# Shaping a minibinder for putative RNase MJ0125

The target is putative RNase MJ0125 from Methanocaldococcus jannaschii: MPKRDIKAFLYDILSYMDDIINFTKDMDYEEFINNKAIKYAVIRCLEVIGEAVKKIPKDIREKYPHIPFKELAGMRDKLIHQYFGVDYLTVWETAKYEIPEIKKEFEKIIKDLEEK

The starting binder has 72 residues: MTEREAIQEMRRNAQKIKNPTAKTQVTLSTFAFVMNSDEKNKKKIRKNARKLAEKMSGEDAEMIYKAVKAVQ

The predicted pose of the binder on its target:
Amino acid sequence: MPKRDIKAFLYDILSYMDDIINFTKDMDYEEFINNKAIKYAVIRCLEVIGEAVKKIPKDIREKYPHIPFKELAGMRDKLIHQYFGVDYLTVWETAKYEIPEIKKEFEKIIKDLEEK
Amino acid sequence: MTEREAIQEMRRNAQKIKNPTAKTQVTLSTFAFVMNSDEKNKKKIRKNARKLAEKMSGEDAEMIYKAVKAVQ
Repeated sequence: MPKRDIKAFLYDILSYMDDIINFTKDMDYEEFINNKAIKYAVIRCLEVIGEAVKKIPKDIREKYPHIPFKELAGMRDKLIHQYFGVDYLTVWETAKYEIPEIKKEFEKIIKDLEEK
Repeated sequence: MTEREAIQEMRRNAQKIKNPTAKTQVTLSTFAFVMNSDEKNKKKIRKNARKLAEKMSGEDAEMIYKAVKAVQ
């Protein structure tokens, strides 16, 4: 995948991460669990992020071994149990506290690509 | 202590880290640990976090060690 296509793809991933940050802004877990629209929107963003991460080329992923690409790609299956429900506490913790830190690392990838 | 309780303790200790780079790295390690079911990968994640703590000092090193200890 050419670098230009990769940057557009990474910006899409960042956009979904920004949506998650905005959806959970000024919210606690009690408010989150009681808001179906926000719960479903966050879950969808996490799913789309996971699918998009699978498309990042291996040569890019290898340059950033500290970024958990494999775990991001597989997180849907860990968070969503068909017929047994969604692990909403883990969804919340991932969205509220972990996605913002992961986003910072993805921003560094884009910065590196833009400077080269 | 259940795995869920251990993970929540790891998260609580990660949140107390003041150095921004270390907090980010431990937060990513916590995420990776939660999302993994392979014990070999989990051991590697813990080992890498301990190595980070060895490069730190004071309260941040203590918080990283506590986070790793919670999930042993």

The target site is mostly helical, with nonpolar Pro68, Leu72, Met75, Leu79 and Ile102 among acidic Glu71, Asp87, Glu93, Glu98, Glu101 and Glu105. The binder's second helix lays Leu28, Phe31 and Met35 across the nonpolar residues, while its first helix supplies salt bridges from Arg4 and Arg11.

All structures and binding outcomes here are computed, not measured. Each variant is made from, and compared with, the best design so far, called the template.

## The second helix and its neighbors

What happens when binder Val34, in the second helix, is mutated to Arg?

Result: Computed binding goes up. Valine only grazes target Lys78 and Thr90, whereas arginine rests on Thr90 and forms salt bridges with Glu93 and Glu98. Its length and positive charge probably suit this acidic patch. Binder Arg11 leaves those glutamates for target Tyr97. This variant becomes the template.

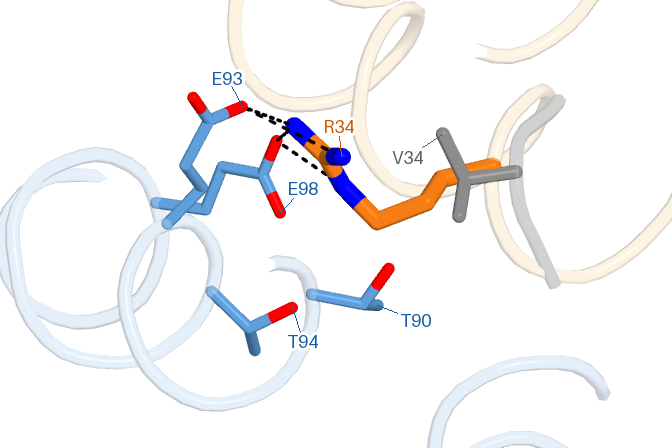
Val34 to Arg, with the old side chain gray, the new one orange, and target Thr90, Glu93, Thr94 and Glu98 blue. Dashes in these pictures mark polar contacts in a single prediction; only those that persist from model to model count as bonds in the text.

What follows from combining Thr24 to Arg, Ala32 to Tyr, Arg34 to Asn and Met35 to His, all in that helix?

Result: Predicted binding is about unchanged, and the template stays. Arg24 pairs with target Glu101 and Glu105 but approaches the like charges of Lys104 and Lys108. Tyr32 adds contact with target Pro68. Asn34 trades arginine's salt bridges for a hydrogen bond to target Glu98, and His35 loses target Lys78 but hydrogen-bonds to Thr94. Gains and losses may cancel.

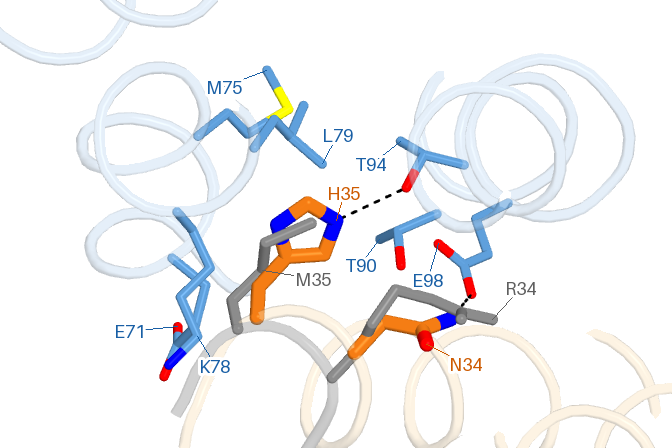
Met35 to His and Arg34 to Asn, with target Glu71, Met75, Lys78, Leu79, Thr90, Thr94 and Glu98.

How does the binder respond to Leu28 to Tyr?

Result: The mutation is predicted to impair binding severely. Leucine fits against target Pro68, Glu101 and Ile102, but with tyrosine the binder cannot be placed reliably. The larger, rigid ring may not fit there.

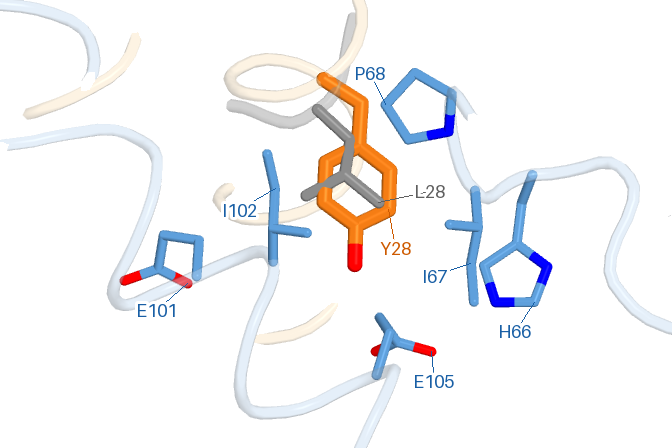
Leu28 to Tyr, with target His66, Ile67, Pro68, Glu101, Ile102 and Glu105.

What about Gln15 to Phe, in the binder's first helix?

Result: Computed binding goes down sharply. Glutamine lies against target Tyr97. Although aromatic rings can stack, this variant has no dependable bound arrangement, so contacts cannot explain the drop.

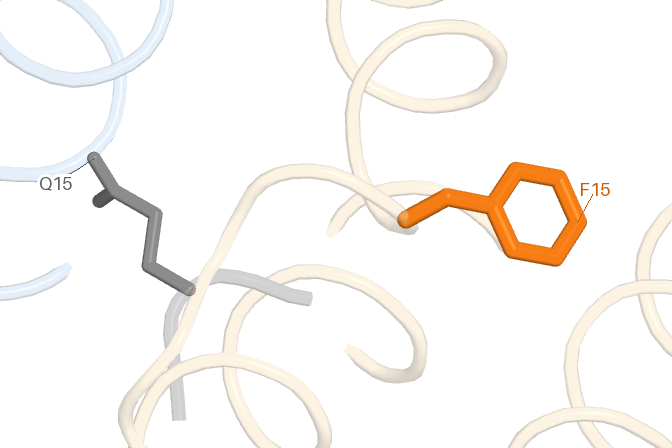
Gln15 to Phe, with the old binder overlaid on the new pose and no target residue near enough to draw.

## Facing target Met75, Thr90 and Glu98

How does the loop mutation Asn19 to Asp fare alongside Thr27 to Ser, Arg34 to Glu and Met35 to Phe?

Result: The set is computed to be highly unfavorable, and its placement is uncertain. In the template, Asn19 has no steady partner, Thr27 touches target Glu98 and Glu101, and Met35 meets target Glu71, Met75, Lys78 and Leu79. Binder Glu34 could repel the glutamates that arginine attracts, though no single mutation can be blamed.

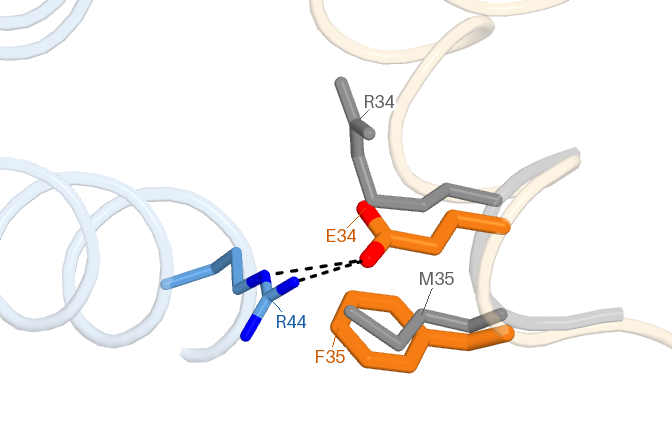
Met35 to Phe and Arg34 to Glu, with target Arg44 and the old binder overlaid on the new pose.

And if Thr27 to Ser and Met35 to Phe come with Ala32 to Gly and Arg34 to Asp?

Result: This variant is far inferior by the score, with no trustworthy pose. An acid again replaces the arginine facing target Glu93 and Glu98. Glycine also removes the methyl group that meets target Glu71 and may loosen the helix. These possible causes remain entangled.

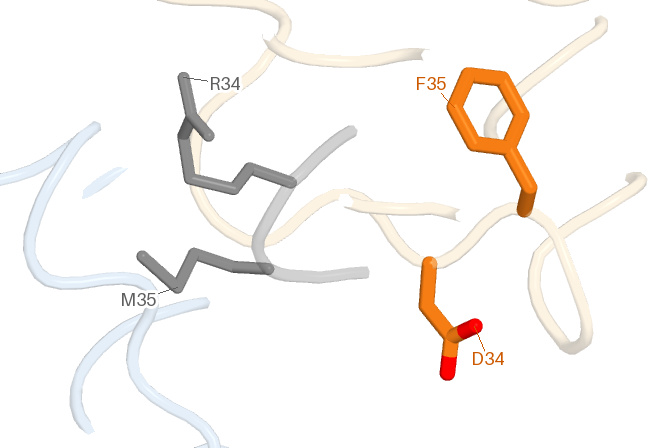
Met35 to Phe and Arg34 to Asp, with the old binder overlaid on the new pose and no target residue in range.

What does Arg34 to Trp do on its own?

Result: It is predicted to be very harmful. Tryptophan contacts target Lys78, Leu79, Thr90 and Thr94 and hydrogen-bonds to Glu98, but the salt bridges from position 34 disappear. Binder Arg11 returns to target Glu93 and Glu98. Added contact apparently fails to offset the bulk or the lost charge.

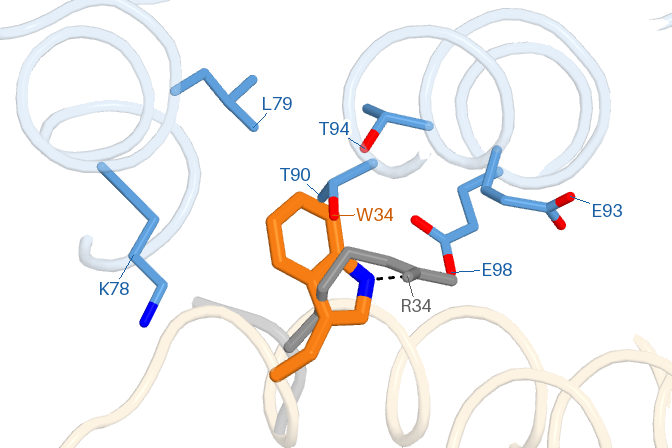
Arg34 to Trp, with target Lys78, Leu79, Thr90, Glu93, Thr94 and Glu98.

One position along, what is the effect of Met35 to Trp?

Result: Computed binding falls steeply. Flexible methionine settles among target Glu71, Met75, Lys78 and Leu79, while tryptophan yields no convincing complex. Its fused rings may be too large for the space.

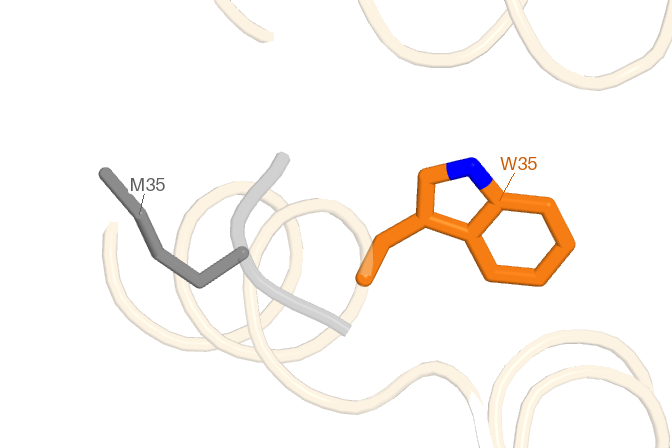
Met35 to Trp, with the old binder overlaid on the new pose and no target residue close enough to show.

## The margins of the site

What comes of Arg4 to Lys and Gln8 to Ile in the first helix, plus Thr24 to His and Leu28 to Trp in the second?

Result: Together they are predicted to impair binding greatly. Lys4 keeps the salt bridge to target Asp87 but loses Leu89, Ile8 leans on target Leu89 and Glu93, and His24 adds a hydrogen bond to target Glu105. Trp28 lies against target His66 and Pro68, giving up Glu101 and Ile102, and binder Arg34 loses its bridge to target Glu93. Poor fit at position 28 would agree with the tyrosine variant, but is not isolated here.

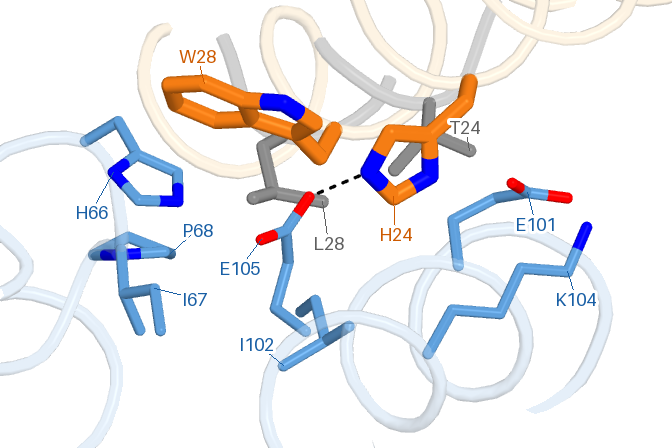
Leu28 to Trp and Thr24 to His, with target His66, Ile67, Pro68, Glu101, Ile102, Lys104 and Glu105.

How does Thr21 to Glu, early in the binder's second helix, turn out?

Result: It is predicted to improve binding, and Glu21 joins the template. Neither side chain touches the target steadily. Elsewhere, binder Ser37 gains a hydrogen bond to target Lys78, and binder Asn36 loses packing against target Glu71. These shifts do not clearly explain the gain.

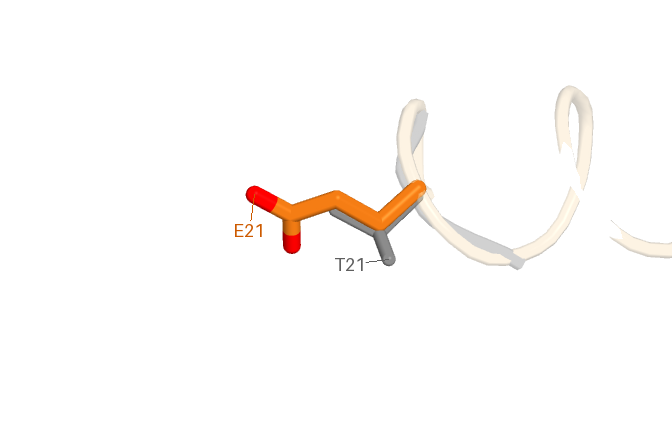
Thr21 to Glu, with no target residue near enough to draw.

## Around target Glu71, Glu93 and Thr94

What happens with the helix mutations Gln8 to Arg, Gln25 to Arg and Met35 to Tyr, plus the loop mutation Asn36 to Thr?

Result: The variant is slightly superior by the score, and all four mutations enter the template. Arg8 adds a salt bridge to target Glu93, while Arg25 keeps glutamine's contact with target His66. Tyr35 retains methionine's partners, adds target Leu79 and Thr90, and hydrogen-bonds to Thr94. Thr36 gives up a hydrogen bond to target Glu71, which now bonds to binder Asn41. This variant alone cannot assign the credit.

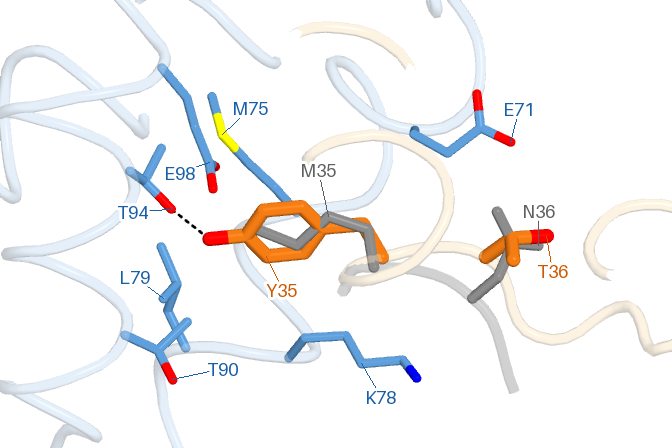
Met35 to Tyr and Asn36 to Thr, with target Glu71, Met75, Lys78, Leu79, Thr90, Thr94 and Glu98.

At the center of the binder's contact face, what does Phe31 to Ile do?

Result: The mutation is computed to be unfavorable. Isoleucine keeps target Pro68, Glu98 and Ile102 but loses Glu71, Leu72, Met75 and Thr94. The shorter, branched side chain probably leaves empty space that the ring fills.

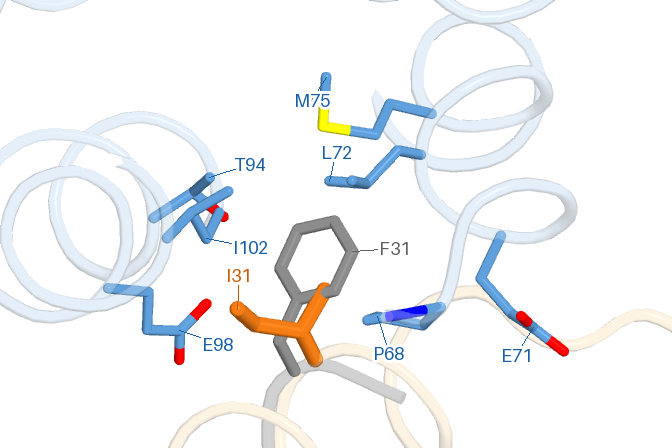
Phe31 to Ile, with target Pro68, Glu71, Leu72, Met75, Thr94, Glu98 and Ile102.

What if the first helix reverts from Arg8 to Gln?

Result: Computed binding barely moves, and the template keeps Arg8. Glutamine still touches target Leu89 and Glu93, with a hydrogen bond replacing the salt bridge. Positive charge seems optional here.

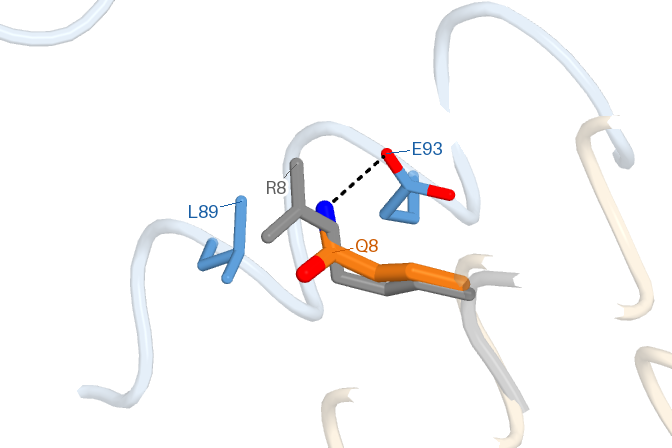
Arg8 to Gln, with target Leu89 and Glu93.

How does the binder take Tyr35 to Phe, which removes a hydroxyl?

Result: The mutation is predicted to be harmless but brings no clear gain, so Tyr35 stays. The ring keeps its packing partners and loses the hydrogen bond to target Thr94, while binder Thr36 gains a backbone hydrogen bond with target Lys78. The hydroxyl appears dispensable, and Phe35 now looks a less likely culprit in the variants with an acid at position 34.

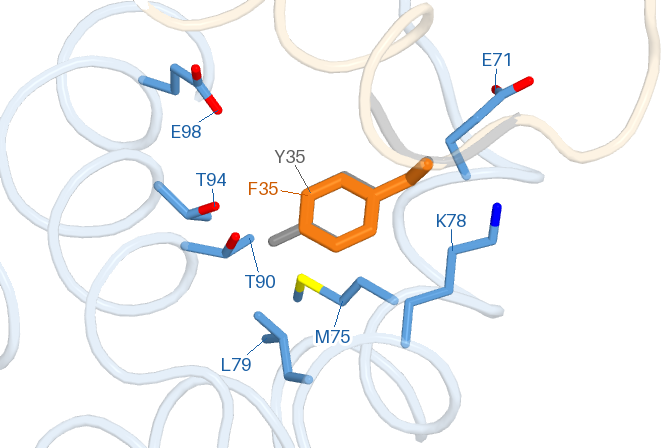
Tyr35 to Phe, with target Glu71, Met75, Lys78, Leu79, Thr90, Thr94 and Glu98.

What follows when the binder's loop reverts from Thr36 to Asn?

Result: Computed binding goes down. Threonine only brushes target Glu71 and Lys78, whereas asparagine rests against Glu71 and hydrogen-bonds to it. Meanwhile, binder Arg8 loses its contacts with target Leu89 and Glu93. The local bond may come at the cost of a poorer fit elsewhere.

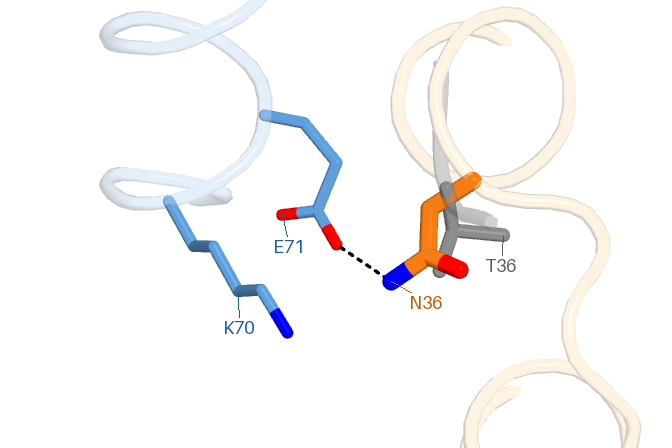
Thr36 to Asn, with target Lys70 and Glu71.

## The whole interface

The best design carries Gln8 to Arg, Thr21 to Glu, Gln25 to Arg, Val34 to Arg, Met35 to Tyr and Asn36 to Thr. It is far superior to the start by the score, and its interface is predicted with confidence.

Its sequence is: MTEREAIREMRRNAQKIKNPEAKTRVTLSTFAFRYTSDEKNKKKIRKNARKLAEKMSGEDAEMIYKAVKAVQ

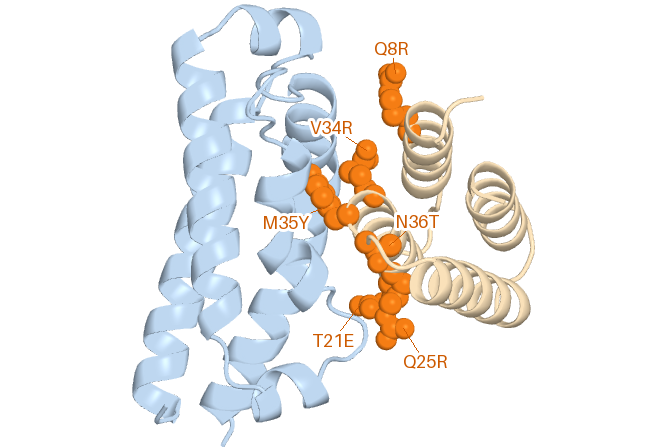
The final complex, with the target pale blue, the binder pale orange and side chains that differ from the start as orange spheres.

The predictions favor a binder whose second helix carries the interface with well-sized side chains: leucine at 28 against target Pro68 and Ile102, phenylalanine at 31 reaching target Leu72 and Met75, and tyrosine or phenylalanine at 35 against target Met75 and Leu79. They favor arginine at binder position 34, facing target Glu93 and Glu98. Binder Glu21 and Thr36 are also preferred despite little direct contact, while position 8 accepts arginine or glutamine.

In the binder, the predictions argue against tyrosine at 28, tryptophan at 34 or 35, phenylalanine at 15, isoleucine at 31 and asparagine at 36. Acids at 34 and tryptophan at 28 also look risky, though that evidence comes only from combined mutations.